The target is a CENP-V/GFA domain-containing protein from Pseudomonadota.

Target sequence: MAPDTLSGSCDCGSAGWHLSGDPGAVTACNCTLCRRYGALWAYDVEHGRITLHGPTQTYVRAGKQDPALEIHFCPACACVICWRGLRLEADGSRRMAVNIRLADPDAVAHLAIDHFDGLDSFDDLPPDGRCVRDLWF

Starting minibinder sequence: GVSNMEFEEARDEAIRLARRAAEASRGDPEAAAAYRKLEEKLEKNKLRLVFGDKFEKYLKRVLRAFQRGSPRALDLVRELNNPPN

Here is the predicted structure of the unmutated complex.
């Protein structure tokens, strides 16, 4: 049996991620940054489930003296790989999420979508029963 | 200042201040409920990414009102809890 490991790769193949275990639902956030990327996030709030590989560069929000997170992207093909928290949470965990859009569509098509309104309400929108295949393919 | 805070820092400070404001509003159940609603929303969603959005701007207005002791803090919390479309 293949391990329960999901993989994502940038377009050129040089960078990507592995996620062990079931990602569960994936998050579609409508905030200003997330909508520009068209990203779907699978979160890991504890270390050990996500492994990154290959070269990446980072983006932090401009004008911040003490940034709290960074976006990782492939320097060759510009694909957004993940975001990573730069500060530990109070419980010692580090926030991190991988971009599910980089996975094989067949591997993720069945995953439910959590629609999150990061732009206005900062809360989940009502669930609509849709999966990745319904909105992203 | 508040304007330069990352969202996560602003979120954590707002949780603390909303909790304190709810406790200070024991004689006004509607005000206490509004402050608790903000605290609960921020705690529930504390691991979500927010980056350059209207919610962040509104939250920072609330923080500034708390810091100044402004009587408008409650009105801003109510707006934040129920943002216009």
């Amino acid at each position: 049996m293949a391990p329960d490991t999901l993989s994502g790769s940038c377009d050129c193949g040089s960078a990507g991620w592995h996620l062990s275990g079931d990602p569960g639902a994936v998050t579609a956030c409508n905030c200003t940054l997330c909508r520009r990327y068209g990203a779907l996030w699978a979160y890991d709030v504890e270390h050990g489930r996500i492994t990154l590989h290959g070269p990446t560069q980072t983006y932090v929000r401009a004008g911040k003296q003490d940034p709290a997170l960074e976006i990782h992207f492939c320097p060759a093909c510009a694909c957004v790989i993940c975001w990573r928290g730069l500060r530990l949470e109070a419980d010692g965990s580090r926030r991190m999420a991988v971009n599910i859009r980089l996975a094989d569509p067949d591997a993720v098509a069945h995953l439910a979508i959590d629609h999150f309104d990061g732009l206005d309400s900062f809360d989940d929108l009502p669930p609509d029963g849709r999966c990745v295949r319904d909105l992203w393919f | 200042g508040v304007s330069n805070m990352e969202f996560e820092e602003a979120r954590d400070e707002a949780i603390r201040l909303a909790r304190r404001a709810a406790e200070a509003s024991r004689g006004d159940p509607e005000a206490a409920a509004a402050y608790r609603k903000l605290e609960e929303k921020l705690e529930k969603n504390k691991l979500r990414l927010v980056f350059g959005d209207k919610f962040e701007k509104y939250l920072k207005r609330v923080l500034r009102a708390f810091q100044r002791g402004s009587p408008r803090a409650l009105d801003l919390v109510r707006e934040l809890n129920n943002p216009p479309n």

All structures and binding effects described here are computed predictions, not measurements.

The first variant combines K41M and F51E in the binder, and it ranks worse than the starting design, which remains the baseline. Lys41, in the binder's second helix, hydrogen-bonds to the backbone of target Ser121 and touches Asp123, while binder Phe51 rests on target Leu33, Arg61 and Leu69. The variant yields no reliable complex, and the pair alone cannot show which swap is responsible.

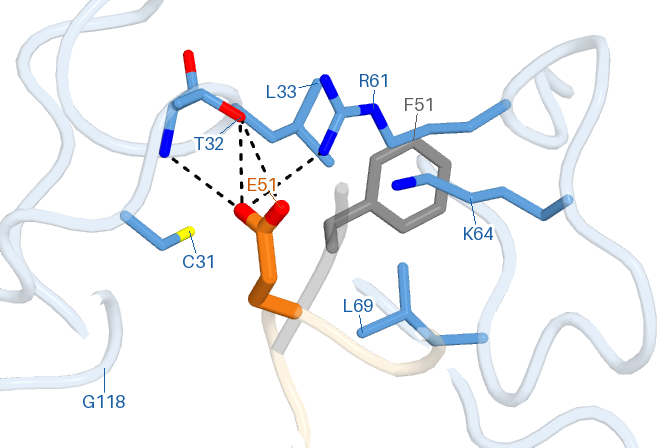
F51E near target Leu33, Arg61 and Leu69, with the old side chain gray, the new one orange and target residues blue. Each close-up shows one of several predicted models, with close polar atoms joined by dashes; the text goes by what most predictions agree on, which may be fewer bonds.

With K41Y, predicted affinity decreases sharply, and the binder has no dependable placement. A rigid aromatic ring probably cannot reproduce the way a flexible lysine reaches the backbone of target Ser121, and it also removes a positive charge beside Asp123.

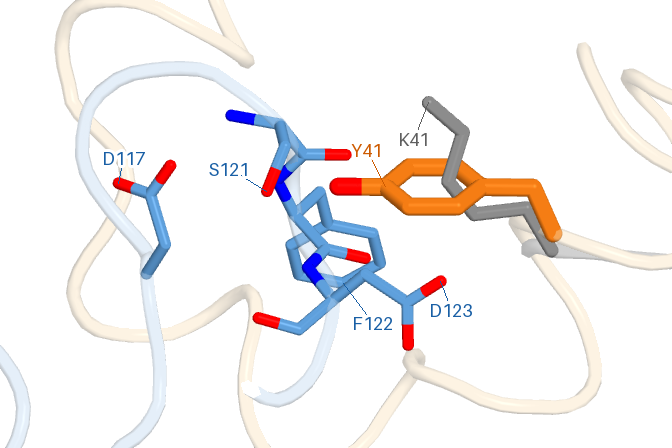
K41Y overlaid on the baseline pose, near target Ser121, Phe122 and Asp123.

E56W, in the binder's third helix, ranks far worse. Glu56 forms a salt bridge with target Arg61, which neutral, bulky tryptophan cannot keep. That loss is a plausible cause, although the new complex is too uncertain to inspect.

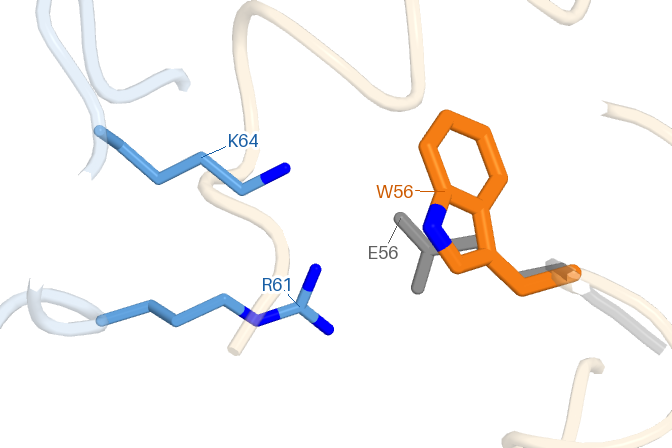
E56W overlaid on the baseline pose, beside target Arg61 and Lys64.

The charge reversal R48E ranks worse. From the loop between the binder's second and third helices, Arg48 hydrogen-bonds to target Thr27, lies against Phe116 and Phe122, and pairs with Asp124. Glutamate cannot be placed with confidence, but would be expected to repel that aspartate.

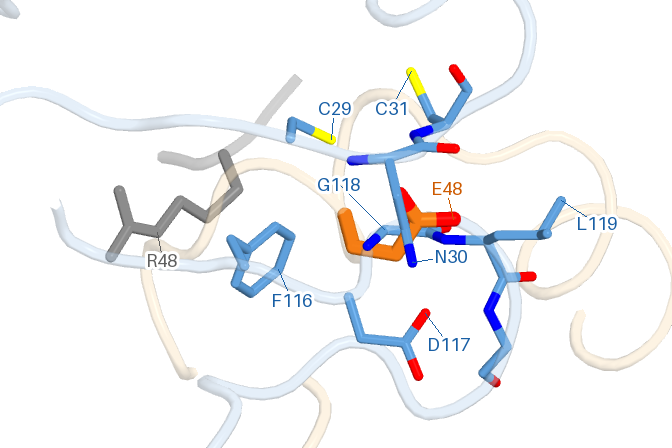
R48E overlaid on the baseline pose, near target Cys29, Phe116 and Asp117.

Under L42K, the modelled interface deteriorates severely, leaving no well-defined binding mode. Leu42, in the binder's second helix, contacts target Phe122, and a charged lysine is probably a poor replacement in that nonpolar setting.

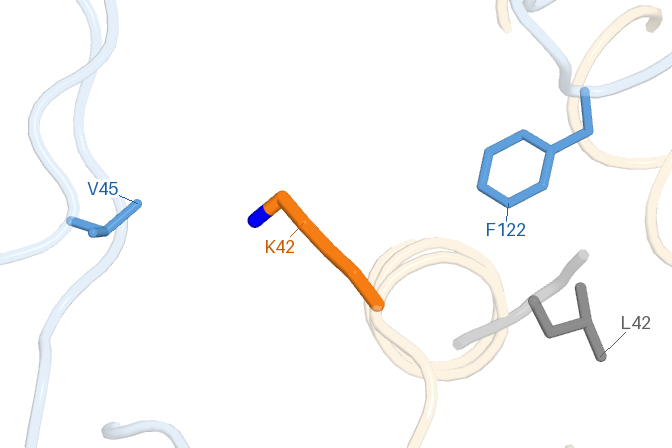
L42K overlaid on the baseline pose, with target Val45 and Phe122.

R48W ranks far worse, and its complex is unresolved. Tryptophan might seem suited to target Phe116 and Phe122, but it gives up the salt bridge to Asp124, and its broad ring may not fit where the slender arginine lies.

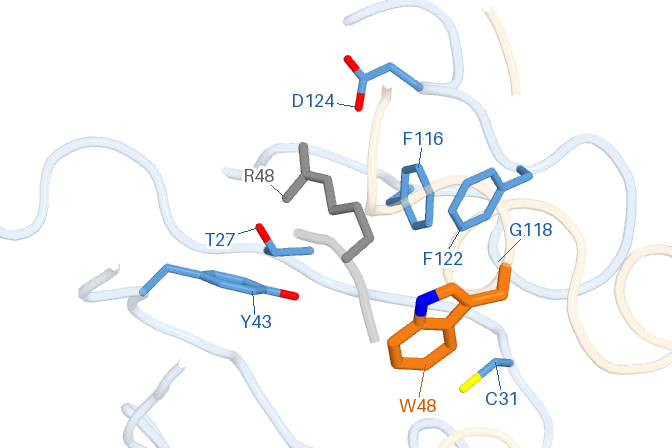
R48W overlaid on the baseline pose, among target Thr27, Phe116, Phe122 and Asp124.

With Y58R, in the third helix, predicted affinity increases. Binder Tyr58 has no consistent partner, whereas arginine forms a salt bridge with target Asp120. Elsewhere, binder Glu6 gains a bridge to target Lys64, and binder Lys54 loses touch with target Leu119. The likely benefit is a new charge pair from a position with no steady contact to sacrifice. This variant becomes the baseline.

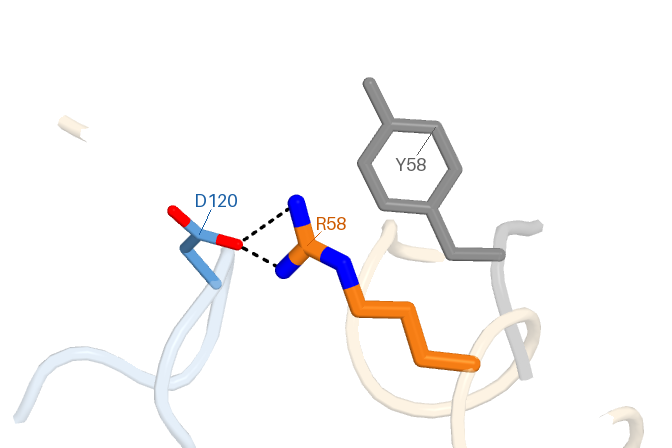
Y58R beside target Asp120.

R48M ranks worse than this new baseline. Methionine keeps the packing against target Tyr43, Phe116 and Phe122, but the hydrogen bonds to Thr27 and Arg95 and the salt bridges to Asp114 and Asp124 disappear. Taken with the glutamate and tryptophan variants, this suggests that the site needs both parts of arginine: its long stem and its positive, hydrogen-bonding tip.

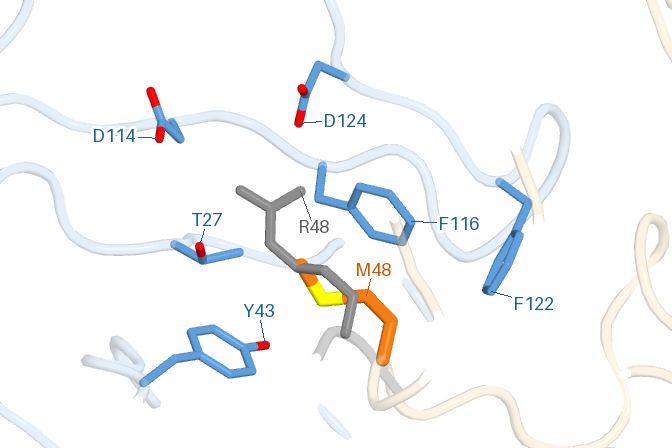
R48M among target Thr27, Tyr43, Asp114, Phe116, Phe122 and Asp124.

L49V shortens the neighbouring loop residue, and the modelled interface deteriorates. Valine still touches target Leu69 and Trp83, as leucine does, and binder Val50 and Phe51 even gain contacts. The contacts therefore offer no clear explanation, though the smaller side chain may fill this hydrophobic patch less well.

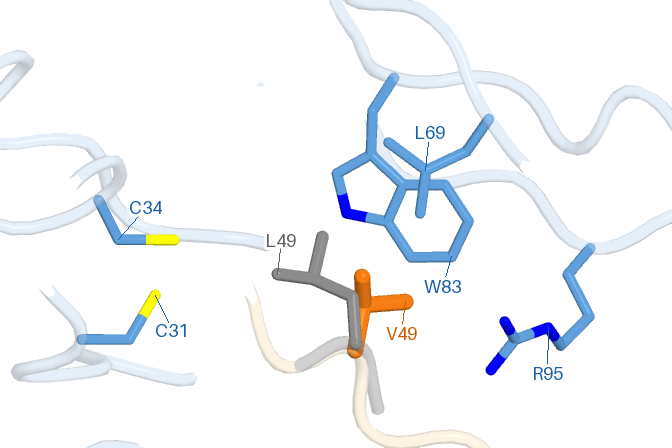
L49V with target Leu69, Trp83 and Arg95.

F51E, now made as a single swap, ranks better. The binder gives up the ring's contact with target Leu33, but glutamate stays against Arg61 and Leu69, reaches Lys64 and Pro67, and hydrogen-bonds to the backbone of Ala68. A carboxylate plausibly suits this patch of basic side chains and accessible backbone better than a phenyl ring does. Farther away, binder Glu9 gains a salt bridge to target Arg87, while binder Glu6 loses its bridge to target Lys64. F51E joins Y58R in the baseline.

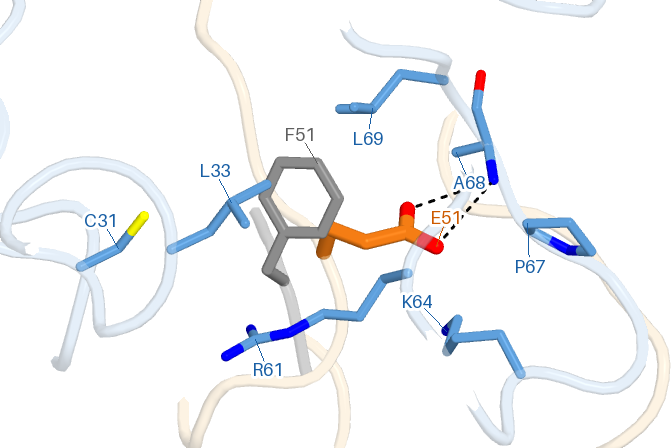
F51E among target Leu33, Arg61, Lys64, Pro67, Ala68 and Leu69.

When M5I and N45T are combined, predicted affinity decreases steeply, and no trustworthy complex emerges. Binder Met5 only grazes target Asp66, whereas binder Asn45 sits against target Phe116 and Phe122 and hydrogen-bonds to the latter's backbone. The asparagine has more to lose, but neither swap is tested alone.

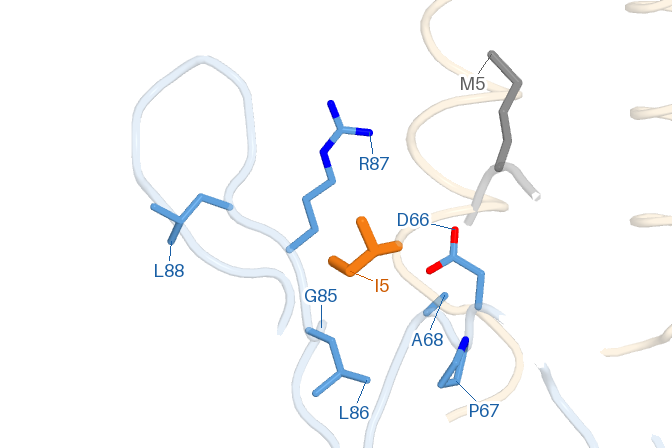
M5I overlaid on the baseline pose, near target Asp66, Pro67 and Arg87.

K41M by itself ranks far worse. Methionine preserves the contact that binder Lys41 makes with target Phe122 in this baseline, but loses the hydrogen bond to the Ser121 backbone. Since methionine resembles lysine in shape, and tyrosine also fares badly, the charged amino group appears to be what matters. The result also points to K41M as the liability in the first variant, where it seems to mask a useful swap.

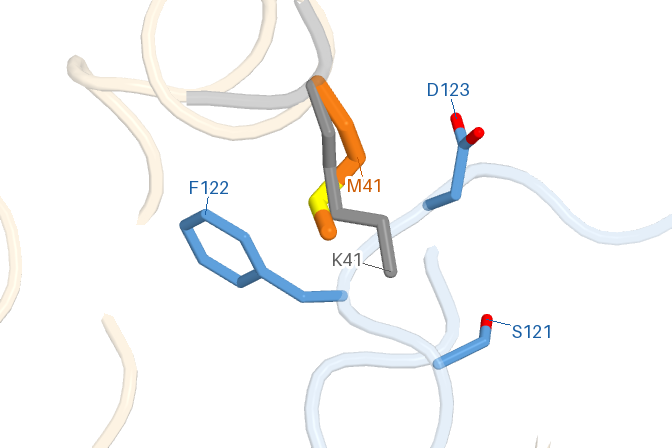
K41M beside target Ser121, Phe122 and Asp123.

Pairing L47F with E51R makes the modelled interface deteriorate. Binder Phe47 keeps leucine's contact with target Arg95 but not with Tyr43. Binder Arg51 gains a backbone hydrogen bond to target Thr32, yet loses the bond to Ala68 and brings a positive charge close to Arg61. Either swap could account for the decline.

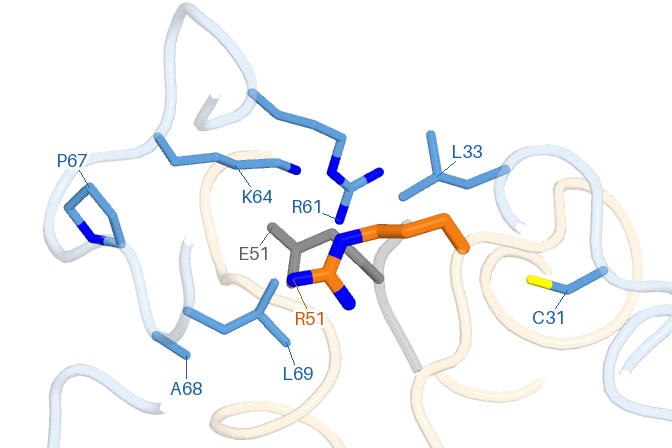
E51R near target Leu33, Arg61, Lys64 and Leu69.

K46P, just after the binder's second helix, ranks far worse. Lys46 hardly meets target Arg95, and the proline variant makes a backbone hydrogen bond to it, so local contacts do not explain the result. Proline restricts the backbone and may shift the loop and its surroundings. Consistent with that, binder Leu42 leaves target Phe122, and binder Glu9 and Arg11 lose their salt bridges to target Arg87 and Glu89, respectively.

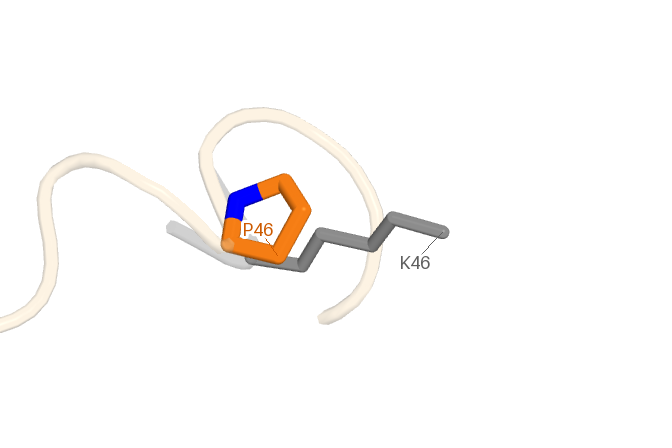
K46P, with no target residue close enough to be drawn.

With L47F alone, predicted affinity decreases. The ring again touches target Arg95 while losing Tyr43, and binder Glu9 parts from target Arg87. Branched leucine seems to fit here better than a larger, flat side chain. This swap could be enough to explain the earlier result with E51R, so the effect of that arginine remains unsettled.

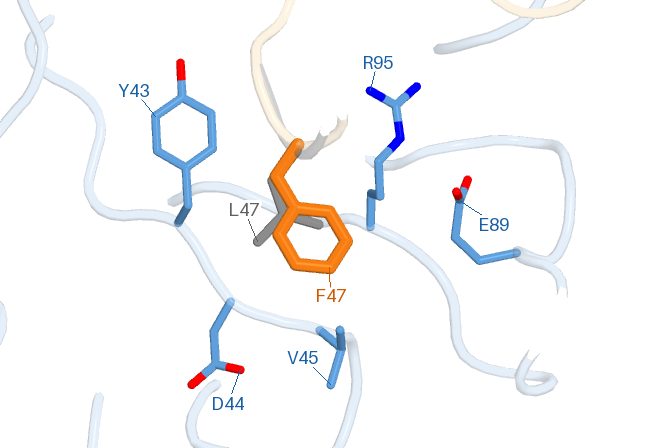
L47F with target Tyr43, Val45 and Arg95.

The variant carrying R48P and D53P ranks far worse and has no credible docked arrangement. It removes the binder arginine that bridges to target Asp114 and Asp124, along with the third-helix aspartate that hydrogen-bonds to target Thr32. Both prolines may also distort the backbone, and these effects cannot be separated.

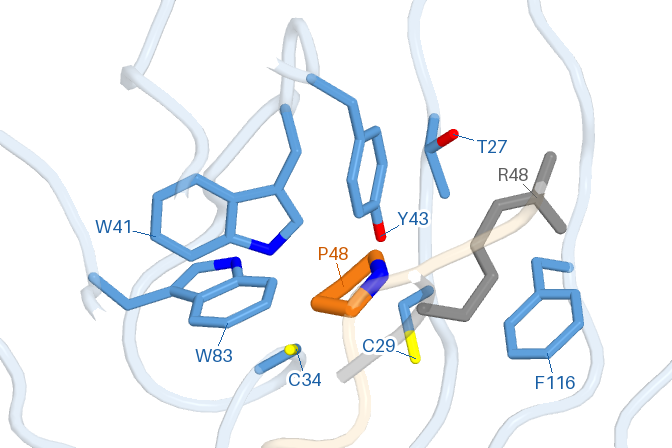
R48P overlaid on the baseline pose, near target Thr27, Tyr43 and Phe116.

With E6R and G52S together, the modelled interface improves, and both swaps enter the baseline. Near the binder's amino terminus, Glu6 lies against target Asp66, and arginine turns that meeting of acids into a salt bridge, though it sits close to the like charge of target Arg87. Binder residue 52 stays marginal, brushing target Lys64 as glycine and Gly118 and Leu119 as serine. Elsewhere, binder Glu8 replaces Glu9 as the partner of target Arg87, and binder Asn45 gains a hydrogen bond to target Asp123, while binder Lys41 and Leu42 lose contact with target Phe122. The new charge pair is an attractive explanation, but neither swap is isolated.

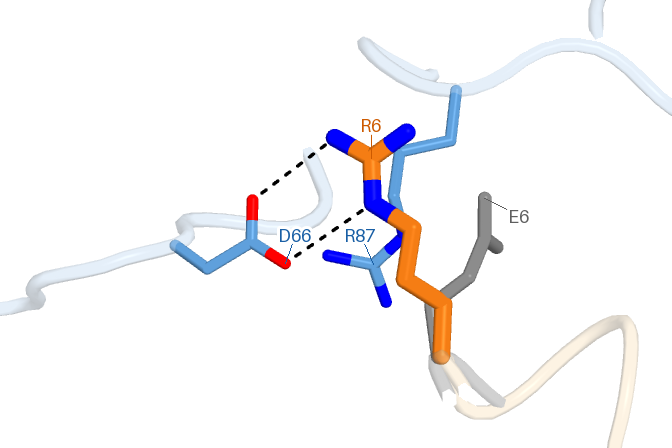
E6R beside target Asp66 and Arg87, with the old binder overlaid on the new pose.

The best design overall carries E6R, F51E, G52S and Y58R. It ranks far better than the start, and its interface is predicted with confidence.

Final sequence: GVSNMRFEEARDEAIRLARRAAEASRGDPEAAAAYRKLEEKLEKNKLRLVESDKFEKRLKRVLRAFQRGSPRALDLVRELNNPPN

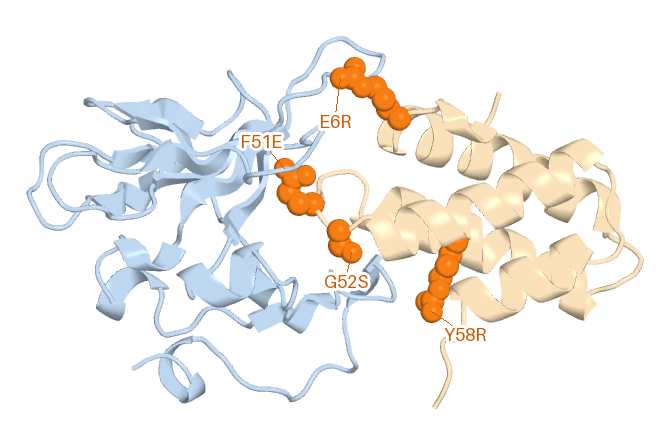
The final complex, with the target pale blue, the binder pale orange and side chains that differ from the start as orange spheres.

The predictions favor a binder that covers this target's nonpolar patches and matches the charges around them. At the centre is the binder's loop after its second helix. Position 48 calls for arginine, which lies against target Tyr43, Phe116 and Phe122 while reaching Asp114 and Asp124. Leucine is preferred at 47, against target Tyr43 and Arg95, and at 49, against target Leu69 and Trp83. Glutamate at 51 suits target Lys64 and the backbone around Ala68.

Outside that loop, the predictions favor lysine at binder position 41 for the backbone of target Ser121, and arginine at 58 for target Asp120. They also support keeping binder Leu42 and Glu56, although neither has a steady contact in the final complex. The case for binder Asn45, Asp53, Arg6 and Ser52 rests on paired swaps and is less certain.

The changes to avoid are those that strip the positive tip from binder position 41 or 48, put lysine at 42 or tryptophan at 56, enlarge Leu47, shrink Leu49, or bring proline into the central loop. As both methionine swaps suggest, preserving a residue's packing is not enough on this surface when its polar partners are left unmatched.